The target is a DUF4440 domain-containing protein from Chloroflexota.

Target sequence: MSEANKAVIHRWVKAINEGNADINEELFTPETDFHVPRGTASGREGRREWFLNRLTAFPDIHATIEEQIAAGNKVVSRITFRGTHNGPLGTISPTGKSVEWTIITIDQIENGRILERFGLPDRMNLYRQLGVVTDPTYR

Starting minibinder sequence: SEEEEEMIRLFREFLEAIKSRDPERAREMREKIASSKGYLADYAREQAPRLQKVIEILEEALKE

The predicted pose of the binder on its target:
């Protein structure tokens, strides 16, 4: 159970590293709750948009799972992302900076699919590396 | 800013506590994050429950 649940996150990370946005159809559902701001697309459609935005911003993006903790149907993953900011990141124009930041994901998994995800990005550190100051409540 | 540097430091220390499987220290870091003042207070208040979820999952895993 916990091994299979951890593997779901490995498949997601592998797809990031391969630029394969189609994985979101396999791992998420239309009802998956990502706890995103009102008016932002949610479920697997919203996750696909997030995925593509990150590939646009960091065409050379690479993610490494550093550790995972599993209990019941939940998995915590500590993931290190690296990339060069060579495309638009939302309203932030490309800075050309190479960056490395951590995201902790907290995933509730049932039948090999992620039904709920909370994210904990090291956003302040990411923005410091990019040389930008942004509204920290914008995620 | 000074608040941003402190937040970066506290989050890093939270990560180290998780890596070390030390939920008591992770709680200490969560409490310091949640007590943040100034323009980061709302961000910190939003993140604190998620930090708590990580701690609880770690504690459950450690009981096994």
């Amino acid at each position: 159970m916990s091994e299979a649940n951890k593997a779901v996150i490995h498949r997601w990370v592998k797809a990031i590293n391969e630029g394969n946005a189609d994985i979101n159809e396999e791992l998420f559902t239309p009802e998956t709750d990502f706890h995103v701001p009102r008016g932002t697309a949610s479920g697997r459609e919203g996750r696909r948009e997030w995925f593509l935005n990150r590939l646009t911003a960091f065409p050379d993006i690479h993610a490494t799972i550093e550790e995972q903790i599993a209990a019941g149907n939940k998995v915590v993953s500590r993931i290190t992302f690296r990339g060069t900011h060579n495309g638009p990141l939302g309203t932030i124009s490309p800075t050309g900076k190479s960056v490395e930041w951590t995201i902790i994901t907290i995933d509730q998994i049932e039948n090999g699919r992620i039904l709920e995800r909370f994210g904990l990005p090291d956003r302040m550190n990411l923005y410091r590396q990019l040389g930008v100051v942004t509204d920290p409540t914008y995620r | 800013s000074e608040e941003e540097e402190e937040m970066i430091r506290l989050f890093r220390e939270f990560l180290e506590a998780i890596k070390s499987r030390d939920p008591e220290r992770a709680r200490e870091m969560r409490e310091k994050i949640a007590s943040s003042k100034g323009y980061l207070a709302d961000y910190a208040r939003e993140q604190a429950p998620r930090l708590q979820k990580v701690i609880e999952i770690l504690e459950e895993a450690l009981k096994e």

None of these binders was made or assayed, so all structures and effects on binding are predictions.

## Trial 1

Mutating the binder's phenylalanine 11 to tyrosine and isoleucine 57 to valine was expected to reduce affinity. Tyr11 added a hydrogen bond to the backbone of target Leu120, while Val57 kept target Lys74 and Val76 and reached Ile69. These gains did not explain the decline, and the starting design stayed.

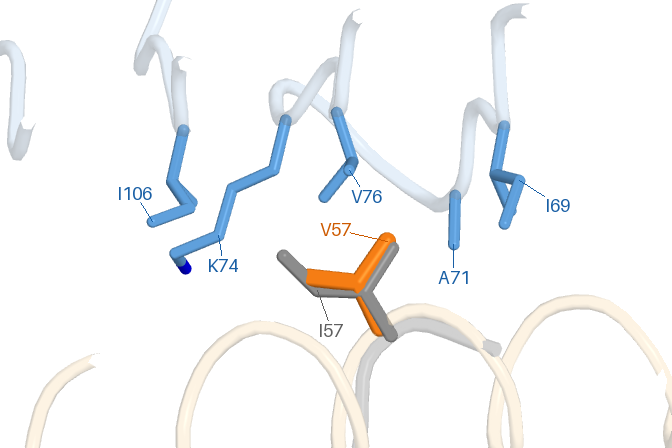
Isoleucine 57 to valine, with the old side chain gray, the new one orange, and target residues including Ile69, Lys74 and Val76 blue. Dashes in these pictures mark polar contacts in a single prediction; the description keeps to bonds found in a majority of the models.

## Trial 2

With phenylalanine 14 to tyrosine, lysine 19 to methionine, tyrosine 39 to leucine and isoleucine 57 to threonine, predicted affinity fell sharply. No reliable complex emerged. Polar threonine may have poorly replaced the isoleucine lying against target Lys74 and Val76.

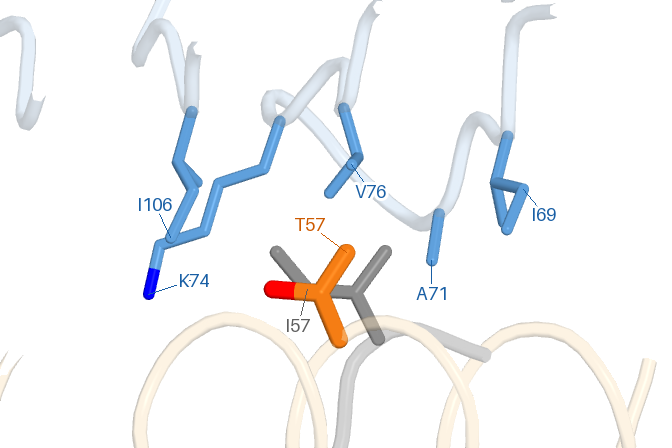
Isoleucine 57 to threonine, near target Lys74 and Val76.

## Trial 3

Arginine 50 to isoleucine and lysine 53 to leucine, both in helix 3, were expected to enhance affinity and were carried forward. Position 50 gave up a hydrogen bond to the backbone of target Gly119, kept Phe118 and Leu120, and gained Pro37. Leu53 added target Ile106 to its Phe118 contact, and binder Glu46 formed a salt bridge with target Arg38. This largely nonpolar patch probably suited the hydrophobic pair better than two charges.

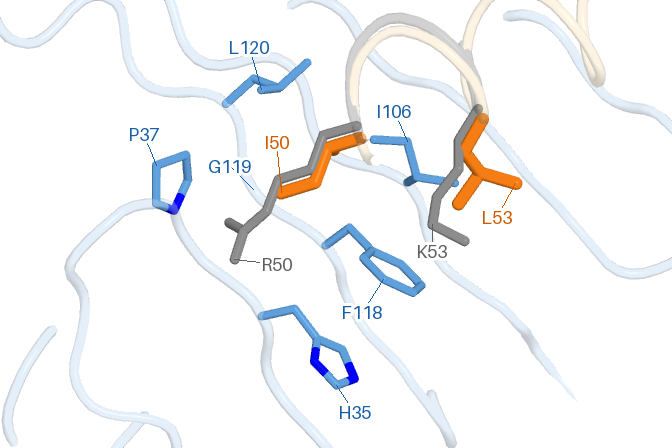
Arginine 50 to isoleucine and lysine 53 to leucine, with target Pro37, Ile106, Phe118 and Leu120.

## Trial 4

Phenylalanine 11 to tyrosine with alanine 61 to serine came out behind the best design so far in the prediction. Tyr11 again bonded to the backbone of target Leu120, and position 61 remained peripheral. Contacts lost elsewhere, with target Asn125, Thr102 and Pro136, may have outweighed the bond.

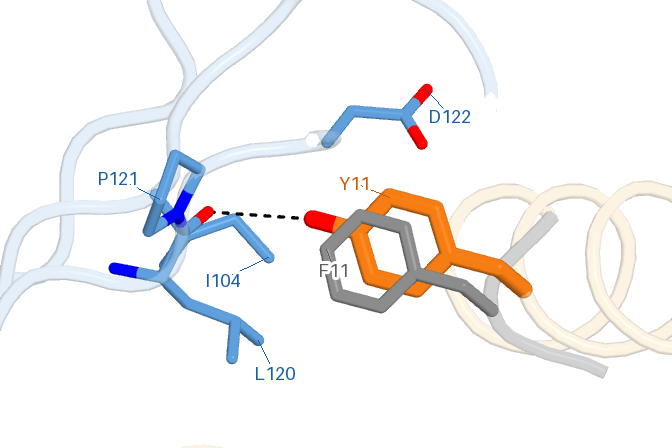
Phenylalanine 11 to tyrosine, beside target Leu120 and Asp122.

## Trial 5

Glutamate 4 to isoleucine, isoleucine 8 to threonine, isoleucine 18 to leucine and glutamate 46 to isoleucine were together expected to hurt. Ile46 forfeited both the salt bridge and a backbone hydrogen bond with target Arg38, and the smaller Thr8 lost target Met124 and Arg128. Either loss could have contributed.

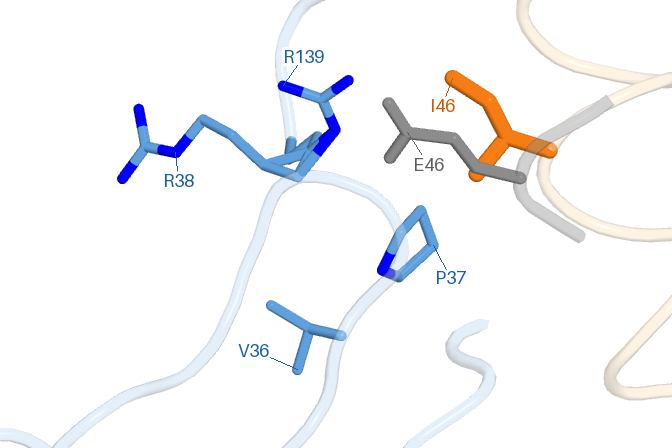
Glutamate 46 to isoleucine, by target Pro37 and Arg38.

## Trial 6

Glutamate 5 to lysine and isoleucine 50 to valine lowered predicted affinity. In helix 1, Lys5 replaced a salt bridge to target Arg128 with a close pair of positive charges. Val50, one carbon shorter, no longer reached target Pro37. Repulsion and looser packing were both plausible causes.

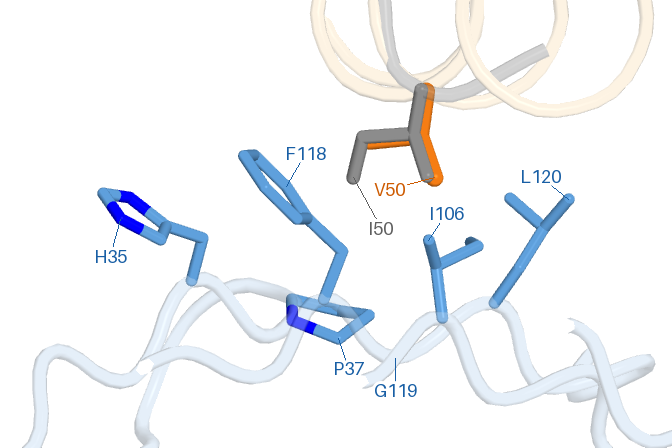
Isoleucine 50 to valine, among target Pro37, Phe118 and Leu120.

## Trial 7

Arginine 12 to aspartate, tyrosine 39 to valine, glutamate 46 to phenylalanine and glutamine 47 to valine came out far behind in the prediction. Phe46 lay against target Val36 and Pro37 but abandoned Arg38, again suggesting that packing could not replace the acid. Val39 also lost target Pro136.

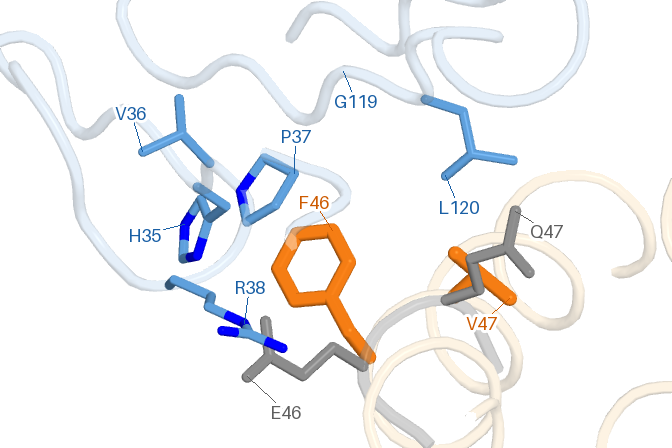
Glutamate 46 to phenylalanine and glutamine 47 to valine, with target Pro37, Arg38 and Leu120.

## Trial 8

Glutamate 4 to leucine, leucine 40 to methionine, tyrosine 43 to histidine and alanine 61 to valine were expected to reduce affinity greatly. Tyr43 had spanned target Pro37, Arg38, Arg123 and Met124, whereas the smaller histidine kept only Met124, a likely cost. Leu4 also gave up a hydrogen bond to target Thr134.

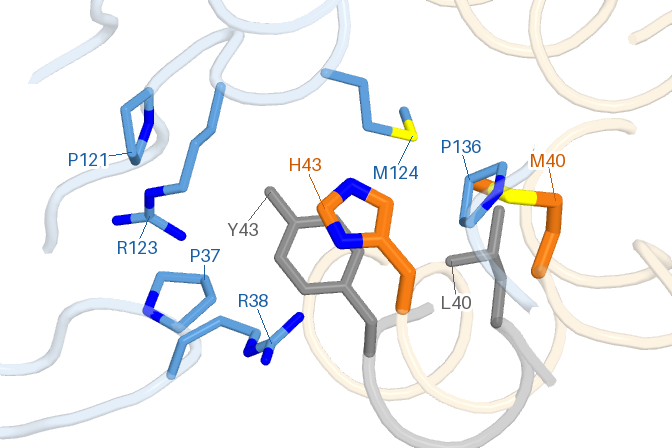
Tyrosine 43 to histidine and leucine 40 to methionine, near target Pro37, Arg38 and Met124.

## Trial 9

With phenylalanine 11 to tyrosine, glutamate 46 to aspartate and leucine 51 to methionine, predicted affinity rose, and all three mutations were kept. Tyr11 made its bond to the backbone of target Leu120 and now also touched Thr102 and Pro121. Asp46 preserved the interactions with target Arg38, and Met51 stayed on target Leu120. Since Tyr11 had appeared in two losing variants, its value may have depended on its companions, or they may have supplied the gain.

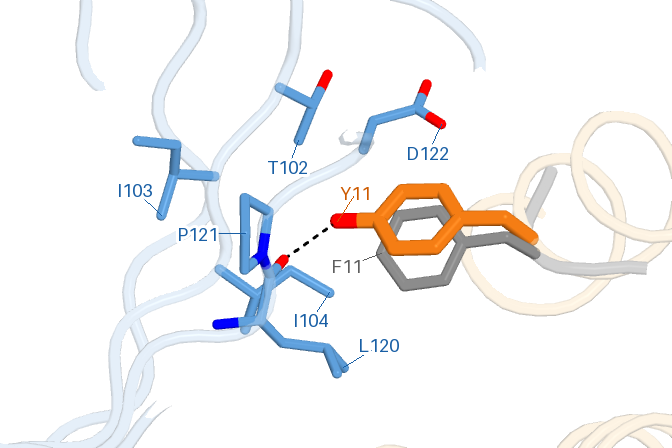
Phenylalanine 11 to tyrosine, with target Thr102, Leu120, Pro121 and Asp122.

## Trial 10

Glutamate 4 to threonine and isoleucine 57 to glycine were expected to hurt badly. Position 4 only grazed the target before and after, but Gly57 lost target Lys74 and Val76. Glycine probably left a gap and may have destabilized helix 3.

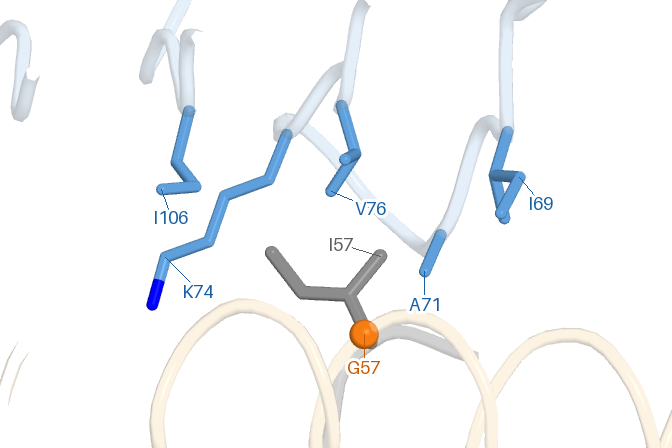
Isoleucine 57 to glycine, opposite target Lys74 and Val76.

## Trial 11

After tyrosine 43 to phenylalanine and glutamate 60 to aspartate, predicted affinity fell steeply. Phe43 exchanged target Arg123 for Met124, the shorter Asp60 drew back from target Ala71, and binder Tyr11 and Phe14 each lost some packing. These modest shifts did not fully explain so large a drop.

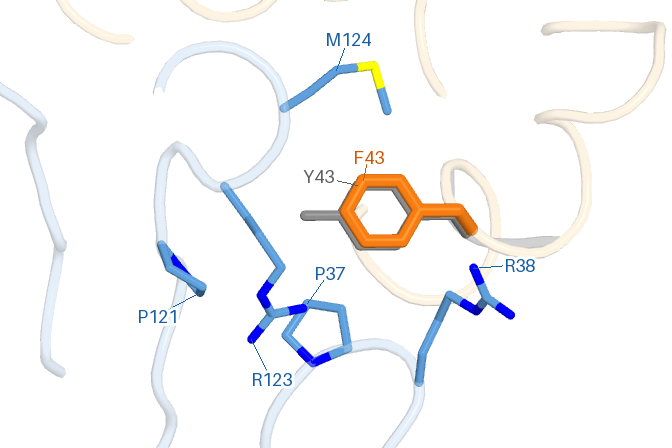
Tyrosine 43 to phenylalanine, beside target Arg38, Arg123 and Met124.

## Trial 12

Leucine 15 to tyrosine and aspartate 42 to glutamine came out far behind in the prediction. Tyr15 retained target Thr102 and Ile104, while Gln42 lost target Arg38. Removing an acid beside that arginine, or crowding helix 1 with a ring, may have been responsible.

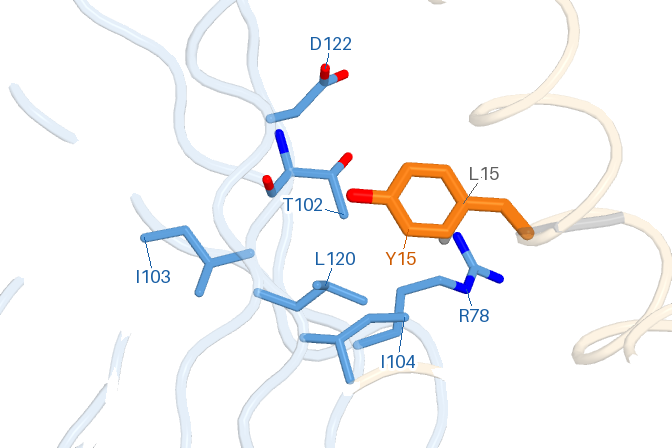
Leucine 15 to tyrosine, near target Thr102 and Ile104.

## Trial 13

Phenylalanine 14 to asparagine, leucine 15 to phenylalanine, glutamine 47 to aspartate and glutamate 60 to glutamine were expected to reduce affinity severely. The binder could not be placed with confidence, leaving the cause uncertain. Phe14 and Leu15 had both rested on target Ile104, a hydrophobic fit that the mutations may have disrupted.

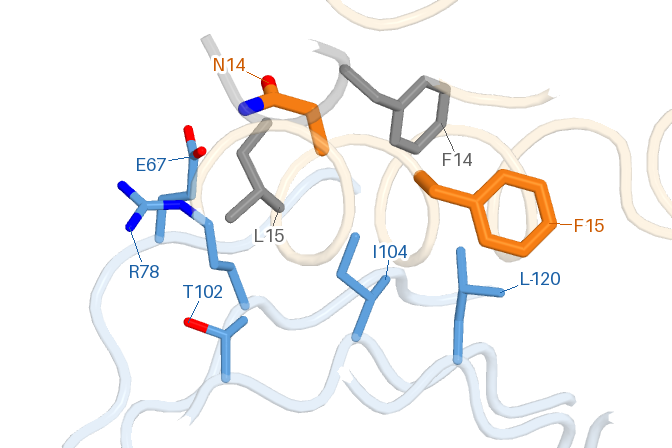
Phenylalanine 14 to asparagine and leucine 15 to phenylalanine, overlaid on the earlier pose near target Thr102 and Ile104.

## Trial 14

With glutamate 5 to tryptophan, glutamine 47 to leucine, leucine 53 to serine and isoleucine 57 to valine, predicted affinity fell a long way. Trp5 touched target Arg128 without a salt bridge, and Ser53 no longer reached target Phe118. These were the likelier causes, since positions 47 and 57 kept their partners.

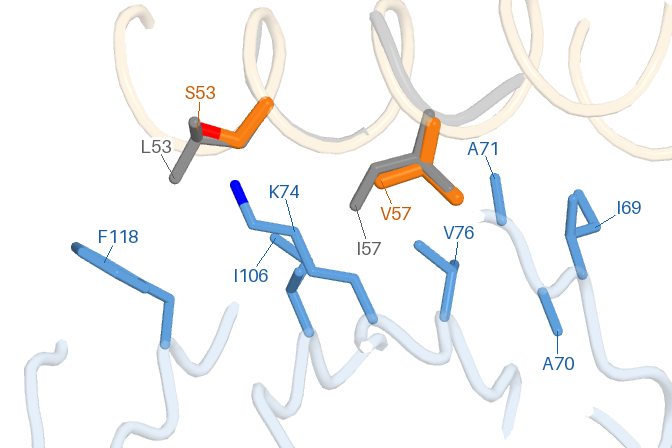
Isoleucine 57 to valine and leucine 53 to serine, with target Val76 and Phe118.

## Trial 15

Isoleucine 18 to alanine, methionine 51 to arginine and leucine 53 to glutamine were expected to hurt greatly, and gave no dependable binding geometry. Met51 and Leu53 had covered target Leu120 and Phe118. Burying a charge at 51 may have been costly, though no mutation was isolated.

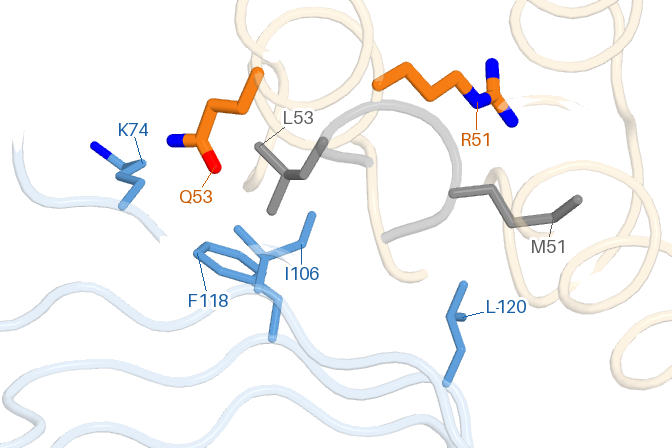
Leucine 53 to glutamine and methionine 51 to arginine, with target Phe118 and Leu120.

## Trial 16

Leucine 53 to lysine and isoleucine 57 to valine left predicted affinity about unchanged, and the best design so far stood. Lys53 still met target Phe118, presumably through its long carbon chain, and Val57 held target Lys74 and Val76 while adding Ile69. This hinted that position 50 had mattered more in trial 3.

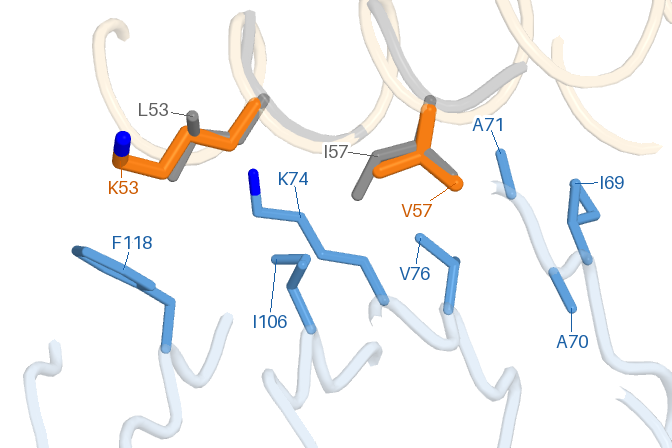
Isoleucine 57 to valine and leucine 53 to lysine, near target Ile69, Val76 and Phe118.

## Trial 17

Leucine 15 to alanine, glutamine 47 to methionine, proline 49 to alanine and alanine 61 to serine came out ahead in the prediction, and all were adopted. Met47 kept target Pro37 and Leu120, perhaps matching them better than a polar amide. Position 49 had no lasting target contact, but removing proline may have steadied helix 3. Ala15 surrendered packing against target Thr102 and Ile104, and Ser61 stayed marginal. No single mutation could be credited.

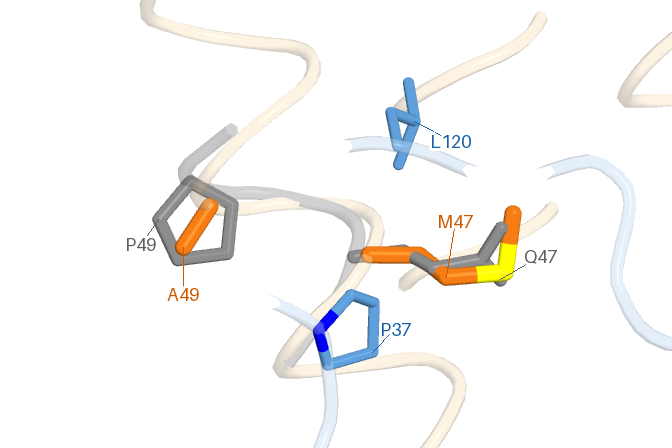
Glutamine 47 to methionine and proline 49 to alanine, with target Pro37 and Leu120.

## Trial 18

Isoleucine 18 to lysine, arginine 21 to asparagine and methionine 51 to leucine sharply lowered predicted affinity and yielded no trustworthy complex. The binder's loop residue Arg21 had formed a salt bridge with target Glu67 and leaned on Ile69, roles a short, neutral asparagine was unlikely to fill.

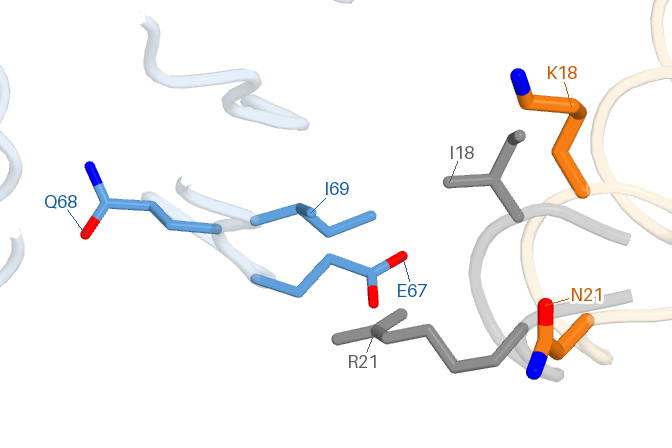
Arginine 21 to asparagine and isoleucine 18 to lysine, overlaid on the earlier pose near target Glu67 and Ile69.

## Trial 19

Arginine 21 to glutamine and methionine 47 to lysine were expected to reduce affinity. Gln21 lost target Glu67 and Ile69, and Lys47 kept target Pro37 but left Leu120. The missing salt bridge and the new charge on a nonpolar patch could each have contributed.

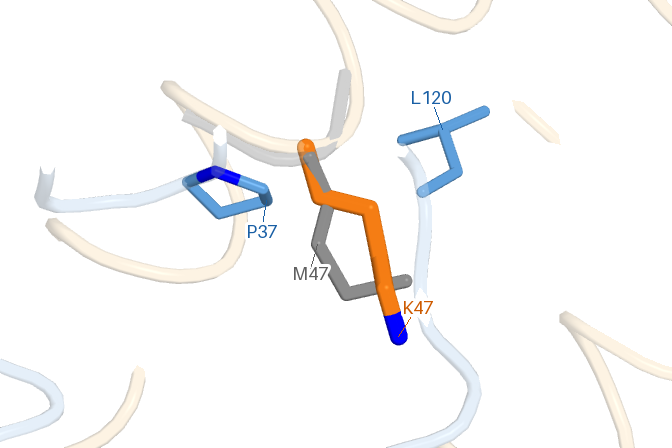
Methionine 47 to lysine, beside target Pro37 and Leu120.

## What the predictions favored

The overall best design combined the mutations of trials 3, 9 and 17. It came out far ahead of the start in the prediction, with a confidently modelled interface.

Final sequence: SEEEEEMIRLYREFAEAIKSRDPERAREMREKIASSKGYLADYARDMAAIMQLVIEILEESLKE

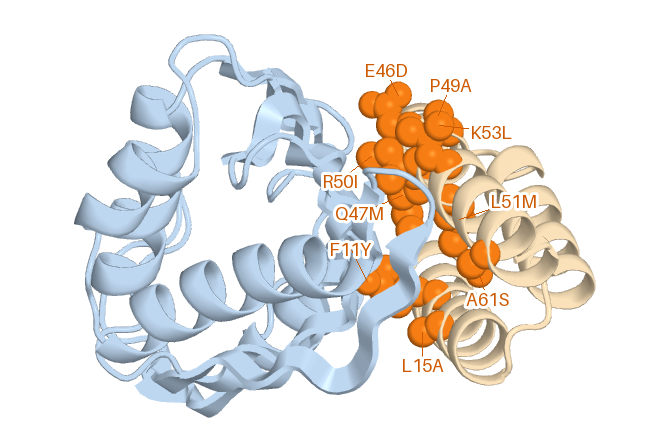
The final complex, with the target pale blue, the binder pale orange, and side chains that differ from the start as orange spheres.

Because mutations always came in groups, preferences at single positions remained inferences. The predictions favored a hydrophobic face on binder helix 3: Met47, Ile50 and Met51 over target Pro37, Phe118 and Leu120, a side chain at 53 long enough to reach Phe118, and isoleucine or valine at 57 against target Val76. They also favored binder aromatics, with Tyr43 across target Pro37, Arg38 and Arg123, Phe14 on target Ile104, and a ring at 11 beside target Leu120 and Asp122. Tyrosine at 11 came out ahead only alongside Asp46 and Met51.

Around that core, the favored designs kept three salt bridges: binder Glu5 to target Arg128, binder Arg21 to target Glu67, and an acid at binder position 46 to target Arg38. The predictions disfavored variants that broke these pairs, put charges at binder positions 47 or 51, placed a large ring at 15, replaced Phe14 or Tyr43, or shrank 53 to serine or 57 to glycine.